Tuning a minibinder against a DUF2922 protein

Our target is the DUF2922 domain-containing protein from Secundilactobacillus odoratitofui.

Target sequence: MTMIPIIDSLTATLQLRFKDDEGKLHTFSFPKAAQDLPSDTVGEAMKTIAELNLFTRNGTQLYRKPVSGAYVNIKTNTIYSA

Starting binder: MSSSDEINKKLLKGLKIFDKFALDGLDEQIEEAKKLIKKKKGKKIKIEIEEDELTAEEYIELILKKLEEEIEEEEEE

Predicted structure:
């Protein structure tokens, strides 16, 4: 007997990771971002975010150096329901 | 073009990134931020954050809060 998994939800978060001036990683998340954004579009967005220099902590720019952009998928499979 | 106008152009460009990413449920906040940026005419803003990870929704709310504070301070002059 073959059971098909039930996927209750599938969400994708676009996570942009930056290094600050001290080399620490910070994540800028887009939980409802469009899927399949081109890498060039994401790269340009990350460069713009770094150029903006809006977000600081104790005078340190948090999103100074682009590192990576990735879709992080969360899949929920209910295996029992009453 | 003054330095204030360049800062406003950068802020608007940054908000257009959120539009390009098609963030559901943020349209009203994004449009309100755009209106306030045009109204302020390029005052520099810096947003101090304490969290290590924030969502775009939270960042837009912080931008709006800061812009509203700066406008209220100017109107008291």
């Amino acid at each position: 007997m073959t059971m098909i998994p039930i996927i209750d939800s599938l969400t994708a978060t676009l996570q942009l990771r930056f290094k600050d001036d001290e080399g620490k990683l910070h994540t800028f998340s887009f939980p409802k971002a469009a899927q399949d954004l081109p890498s060039d579009t994401v790269g340009e967005a990350m460069k713009t975010i770094a150029e903006l220099n809006l977000f600081t902590r104790n005078g340190t720019q948090l999103y100074r150096k682009p590192v990576s952009g990735a879709y992080v998928n969360i899949k929920t499979n209910t295996i029992y329901s009453a | 073009m003054s330095s204030s106008d360049e800062i406003n152009k950068k802020l608007l460009k940054g908000l257009k990134i959120f539009d390009k990413f098609a963030l559901d449920g943020l349209d009203e906040q994004i449009e309100e931020a755009k209106k306030l940026i045009k109204k302020k005419k390029g005052k520099k803003i810096k947003i101090e954050i304490e969290e290590d990870e924030l969502t775009a929704e939270e960042y837009i709310e912080l931008i709006l809060k800061k812009l509203e504070e700066e406008i209220e301070e100017e109107e008291e002059e």

The structures here are computed rather than measured, so read every effect on binding as a prediction.

Our first candidate puts F18V/I49D in the binder, and it is likely a poorer binder than the incumbent, our starting design. The edits shrink a hydrophobic side chain in the first helix and put a charge in a loop. Neither design settles convincingly on the target, so we have no contacts to explain the difference.

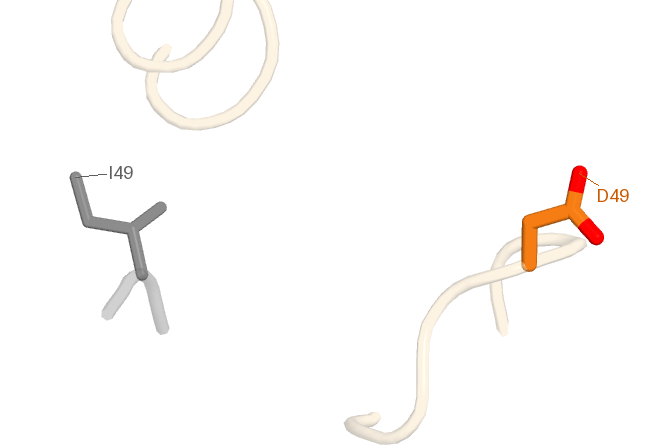
I49D, with the old binder laid onto the new pose, shows the old side chain in gray and the new in orange; target residues, blue in these close-ups, are too distant to be drawn. The close-ups each come from a single predicted structure, whose polar contacts are dashed; some don't hold up in repeat predictions, and the text doesn't count them.

When introduced into this binder, F21L/E51N is predicted to have no real effect on binding. A helix position loses its aromatic ring and a loop position loses its charge, but the binder's placement remains uncertain, so we learn little about either site.

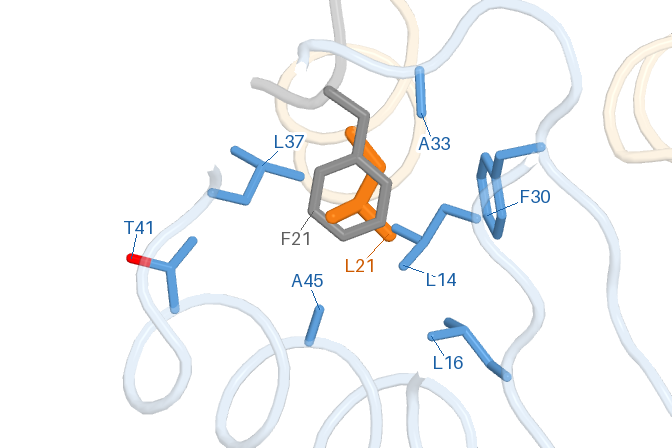
F21L is shown with target residues including Leu14, Phe30, Leu37 and Ala45.

What happens to predicted binding with K20I/E48M is that it stays put. We can now place the binder, but its Ile20 only grazes the target's Ala34, Leu37 and Thr41, and its Met48 only grazes the target's Thr56 and Asn58. These hydrophobic side chains probably bury too little surface to help.

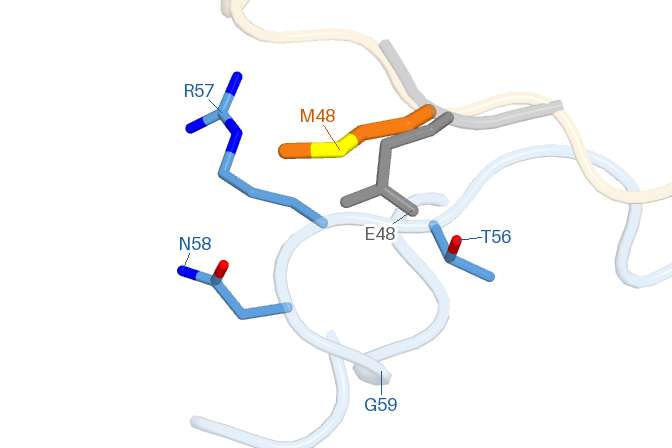
E48M is shown with the target's Thr56, Arg57, Asn58 and Gly59.

The computed effect of K10L/I49L on binding is strongly positive, and this candidate becomes the incumbent. Where we had no reliable pose, the binder's Leu10, in the first helix, now rests on the target's Glu51 and Leu52. The binder's Leu49, in the loop, lies against the target's Phe55 and Leu62 and makes a backbone hydrogen bond with its Thr56. Leucine plausibly suits both hydrophobic spots, though the edits arrive together and we cannot divide the credit.

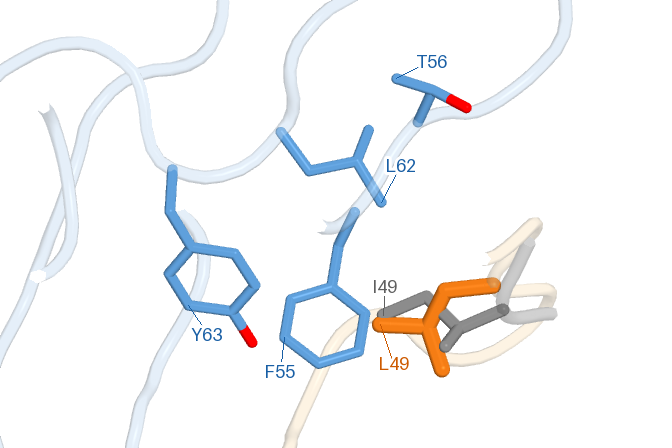
I49L is shown with the target's Phe55, Thr56, Leu62 and Tyr63.

Under the K13A/L49E variant, interaction with the target is expected to be disfavoured. The binder's Lys13 lay against the target's Thr48, which alanine scarcely reaches. The binder's Glu49 keeps leucine's contacts, but brings a carboxylate up to the target's Phe55 and Leu62. Shedding water from a charge beside nonpolar groups is costly, so either edit could be responsible.

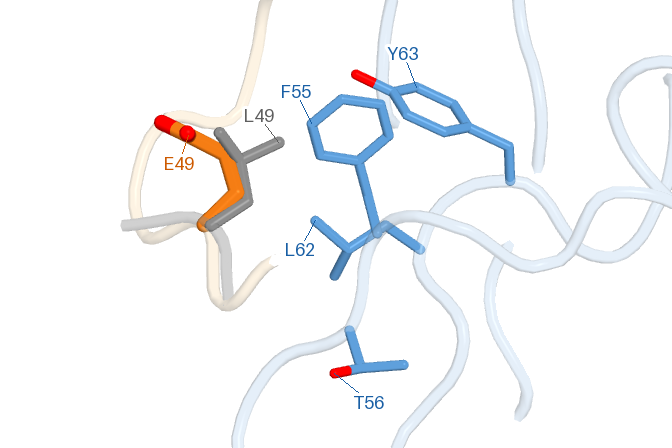
L49E is shown with the target's Phe55, Thr56, Leu62 and Tyr63.

In the A56P/Y59F variant, the modelled bond with the target is about as strong as in the incumbent. Both edits sit in the binder's third helix. Proline has no amide hydrogen, and position 56 loses its backbone hydrogen bond to the target's Ser29, while keeping Phe30 and adding Pro31 as packing partners. The binder's Phe59 meets the target's Phe28, Leu54 and Phe55 just as tyrosine did, suggesting that the ring does the work.

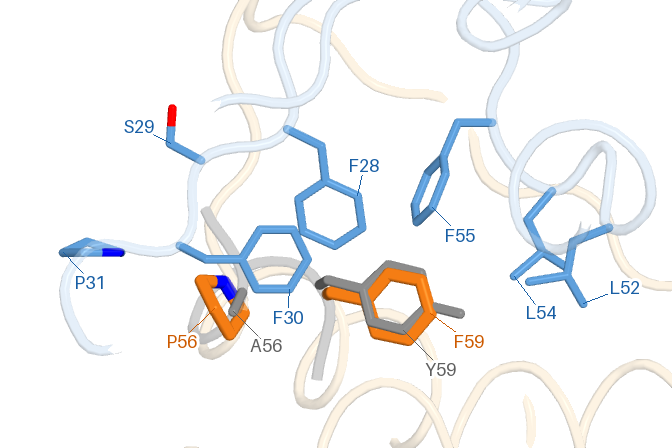
Y59F and A56P are shown with target residues including Phe28, Ser29, Phe30, Pro31 and Phe55.

With L10K/E48D in the binder, we likely have a poorer binder than the incumbent. Its Lys10 still touches the target's Leu52, but the neighbouring binder residue Leu11 no longer does. In the loop, the binder's Glu48 hydrogen-bonded to the target's Thr56 and the backbone of Asn58, and lay along Arg57. Aspartate has the same charge but hardly touches these residues, which hints that reach matters.

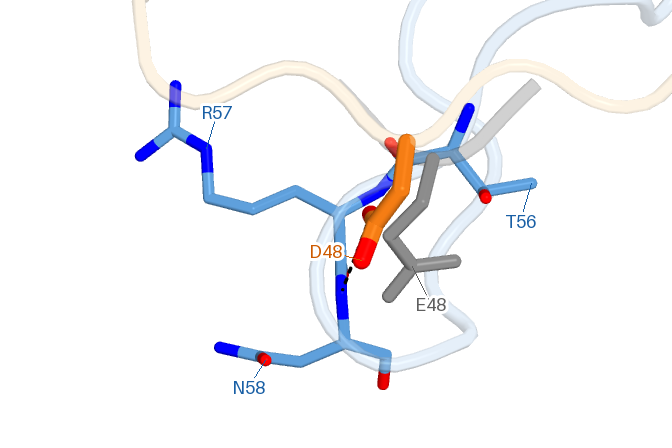
E48D is shown with the target's Thr56, Arg57 and Asn58.

When introduced into this binder, L10S/E53D is predicted to impair binding. The binder's small, polar Ser10 only brushes the target's Leu52, and its Leu11 again loses that partner. The binder's Asp53 actually gains a hydrogen bond to the backbone of the target's Thr27, which glutamate merely skimmed. The lost hydrophobic packing is the likelier cause.

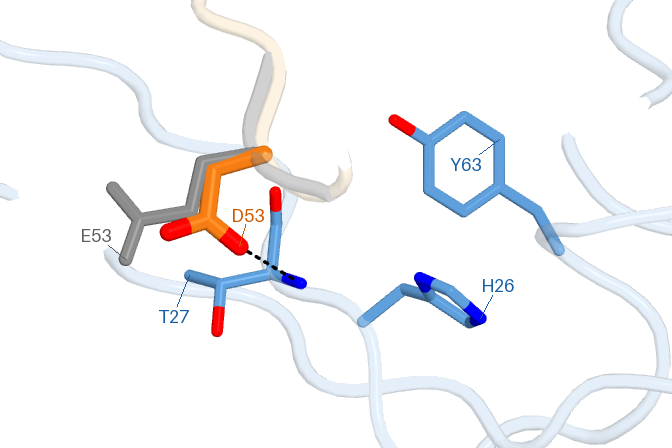
E53D is shown with the target's His26, Thr27 and Tyr63.

What happens with K46S/Y59F is that computed binding holds about level. The binder's Lys46, in the loop, hydrogen-bonded to the backbone of the target's Asn53, and serine gives that up. The binder's Phe59 again keeps tyrosine's contacts. Apparently neither the lysine's bond nor the tyrosine's hydroxyl is essential. The incumbent stays.

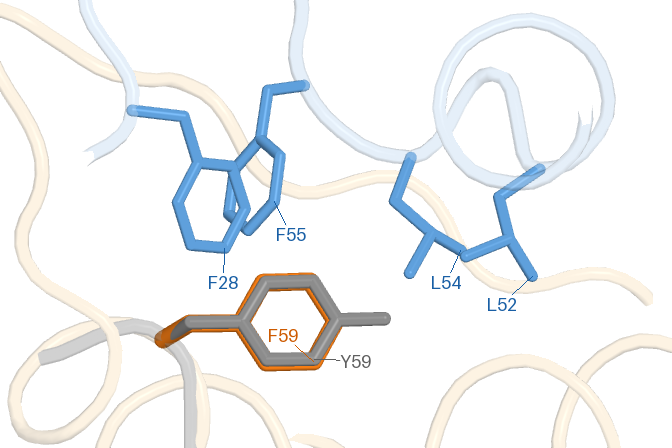
Y59F is shown with the target's Phe28, Leu52, Leu54 and Phe55.

The predicted effect of E48V/A56L on binding is negative. The binder's Val48 cannot make glutamate's side-chain hydrogen bonds and is left just brushing the target's Thr56. The binder's Leu56 keeps its bond to the target's Ser29 and adds contact with Phe28, yet the nearby binder residue Leu54 loses its backbone pairing with the target's Thr27. Lost polar contacts, crowding by the larger side chain, or both could be at work.

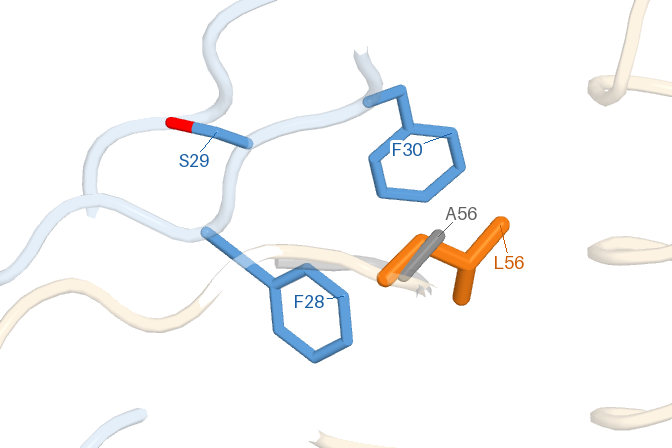
A56L is shown with the target's Phe28, Ser29 and Phe30.

Under the F21Y/I45Q variant, interaction with the target is expected to be heavily disfavoured, and the model can no longer place the binder reliably. The binder's Phe21, in the first helix, was nestled among the target's Leu14, Phe30, Leu37 and Ala45, with a backbone hydrogen bond to Ala34. The binder's Ile45 covered the target's Leu54. Each edit brings a polar group to a nonpolar site, and a hydroxyl may be especially hard to bury in that pocket, but we cannot separate the two.

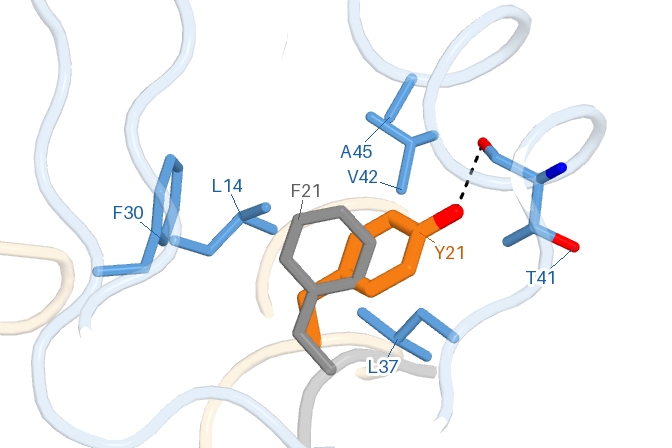
F21Y is shown with the target's Leu14, Phe30, Leu37, Thr41, Val42 and Ala45.

In the E48N/L54I variant, the modelled bond with the target is weaker than in the incumbent. The binder's Asn48 is shorter than glutamate and loses its hydrogen bonds to the target's Thr56 and Asn58. The binder's Ile54 retains leucine's backbone pairing with the target's Thr27 and Ser29, and its packing against Phe28, Phe55 and Tyr63. The visible loss is at position 48, although isoleucine's different branching could also matter.

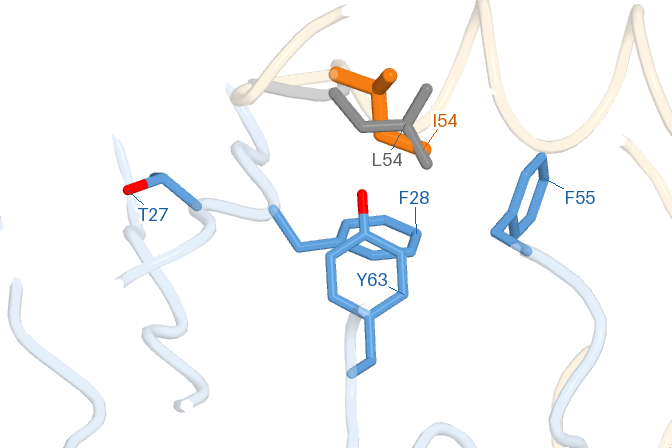
L54I is shown with the target's Thr27, Phe28, Phe55 and Tyr63.

Putting L10K/L54I in the binder likely makes it poorer than the incumbent. This time its Lys10 stays against the target's Glu51 and Leu52 and even hydrogen-bonds to the Glu51 backbone, but its Leu11 loses the target's Leu52 once more. The binder's Ile54 keeps the same partners. A polar bond may be poor compensation for a pair of leucines covering that patch, though both edits remain suspects.

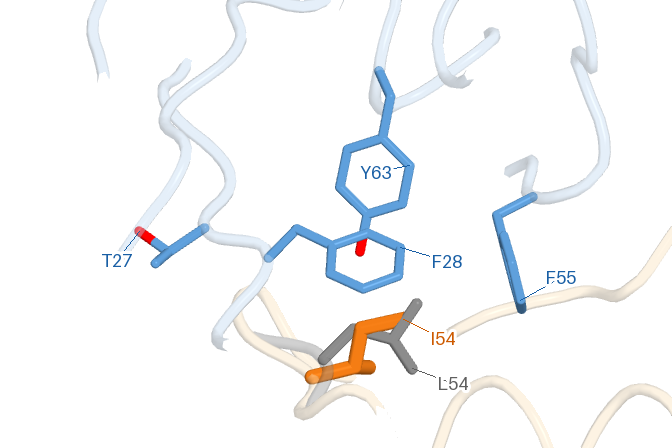
L54I is shown beside the target's Thr27, Phe28, Phe55 and Tyr63.

When introduced into this binder, L10P/E48D is predicted to impair binding. Proline tends to disrupt a helix, and the binder's Pro10 makes only glancing contact with the target's Leu52, while its Leu11 lets go. The binder's Asp48 holds a hydrogen bond to the target's Thr56 but misses Arg57 and Asn58. Both parts of the interface are thinned, which probably explains the decline.

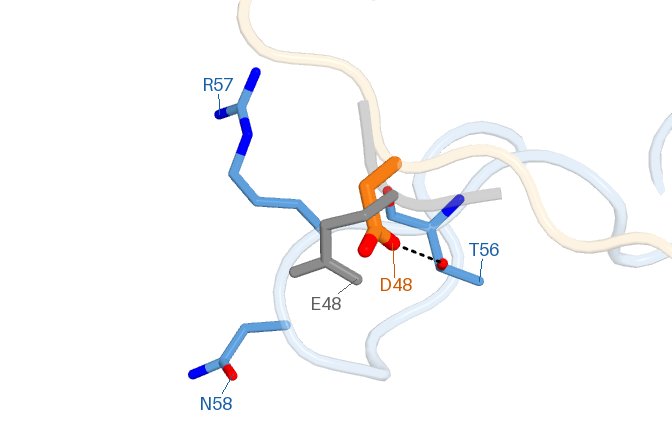
E48D is shown beside the target's Thr56, Arg57 and Asn58.

What happens to predicted binding with K13Y/K20Y is that it goes down. These tyrosines, on the binder's first helix, touch the target's Thr48 and Thr41 respectively, as the lysines did. Elsewhere, the binder's Phe18 loses the target's Phe30, and its Tyr59 loses the target's Leu54. The bulky rings may shift the binder without finding new partners themselves.

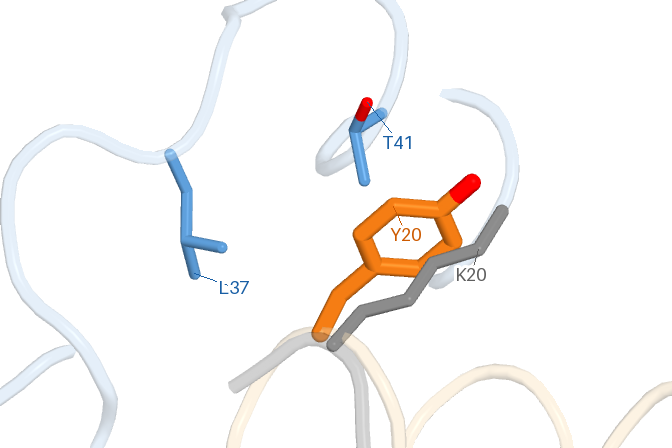
K20Y is shown with the target's Leu37 and Thr41.

The computed effect of K13Q/A56V on binding is neutral. The binder's Gln13 loses steady contact with the target's Thr48, while its Val56 keeps the target's Ser29 and Phe30 and adds Phe28. Either these changes offset each other or neither matters much, and we keep the incumbent.

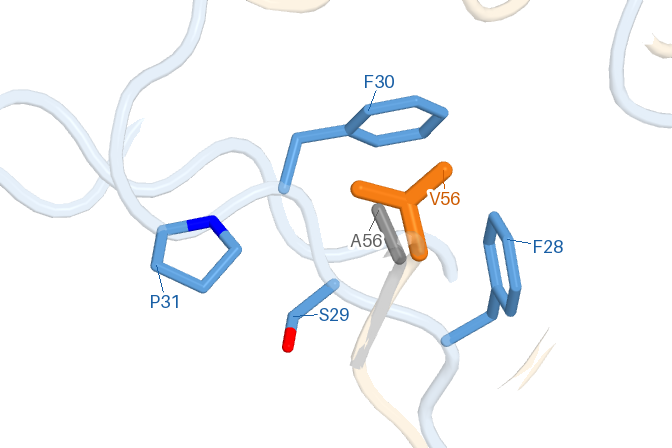
A56V is shown with the target's Phe28, Ser29, Phe30 and Pro31.

Under the F18I/I63L variant, interaction with the target is expected to be favoured, and we have a new incumbent. The binder's Phe18 touched the target's Phe30, whereas Ile18 meets both Phe28 and Phe30. In the third helix, the binder's Leu63 draws back from the target's Leu54. Isoleucine may simply fit better against those two rings, though neither edit is tested alone. The binder's Phe21 also adds the target's Thr41 and Val42, but that happened with K13A/L49E too, so it cannot by itself explain the gain.

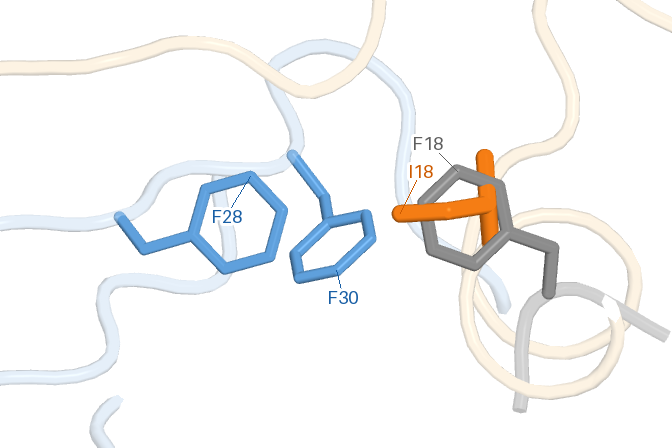
F18I is shown with the target's Phe28 and Phe30.

In the E6R/A56P variant, the modelled bond with the target is stronger than in the incumbent, so both edits are carried forward. Position 6, in the first helix, has no lasting target contact with either charge. The binder's Pro56 again trades the hydrogen bond with the target's Ser29 for contact with Pro31, and the binder's Ala22 now reaches the target's Phe30. Proline may stiffen the start of its helix, and arginine may act through longer-range electrostatics. But A56P brought no gain alongside Y59F, and the contacts do not settle the cause.

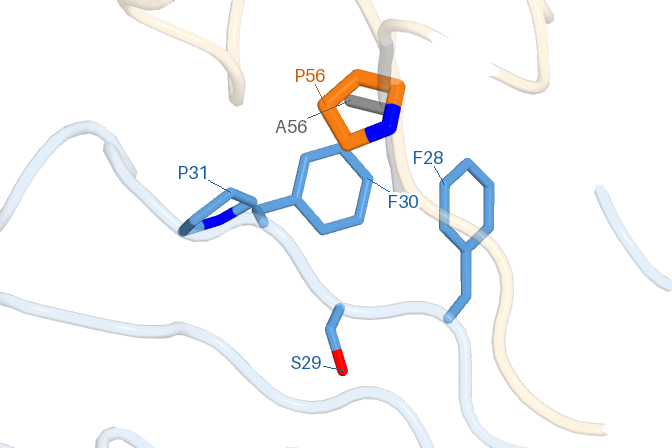
A56P is shown with the target's Phe28, Ser29, Phe30 and Pro31.

That is our best design. It carries E6R/K10L/F18I/I49L/A56P/I63L, has a confidently modelled interface, and is predicted to bind far better than the start.

Final binder: MSSSDRINKLLLKGLKIIDKFALDGLDEQIEEAKKLIKKKKGKKIKIELEEDELTPEEYIELLLKKLEEEIEEEEEE

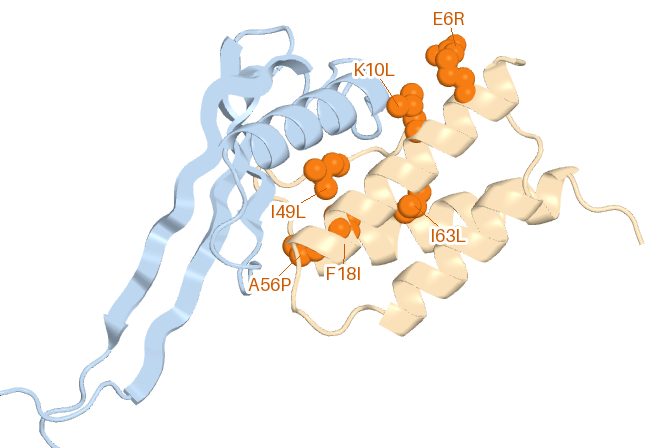
The final complex shows the target in pale blue and the binder in pale orange, with side chains that differ from the start as orange spheres.

So what does this target want? The predictions favour a hydrophobic face on the binder's first helix: leucines at 10 and 11 against the target's Leu52, isoleucine at 18 against its Phe28 and Phe30, and phenylalanine at 21 in the pocket lined by its Leu14, Phe30, Leu37 and Ala45.

They also favour a loop that pairs its backbone with the target, through binder positions 47 and 49 at the target's Leu54 and Thr56, and binder position 54 at the target's Thr27 and Ser29. The binder's Ile45, Ile47, Leu49 and Leu54 supply nonpolar packing, while its Glu48 has the length to hydrogen-bond with the target's Thr56 and Asn58. In the third helix, position 56 accepts alanine, valine or proline, and position 59 accepts tyrosine or phenylalanine.

Since every edit came paired, the warnings are inferences. The predictions argue against lysine, serine or proline at binder position 10, added polarity at 21 and 45, an acid at 49, a shorter side chain at 48, isoleucine at 54, and tyrosines at 13 and 20 together.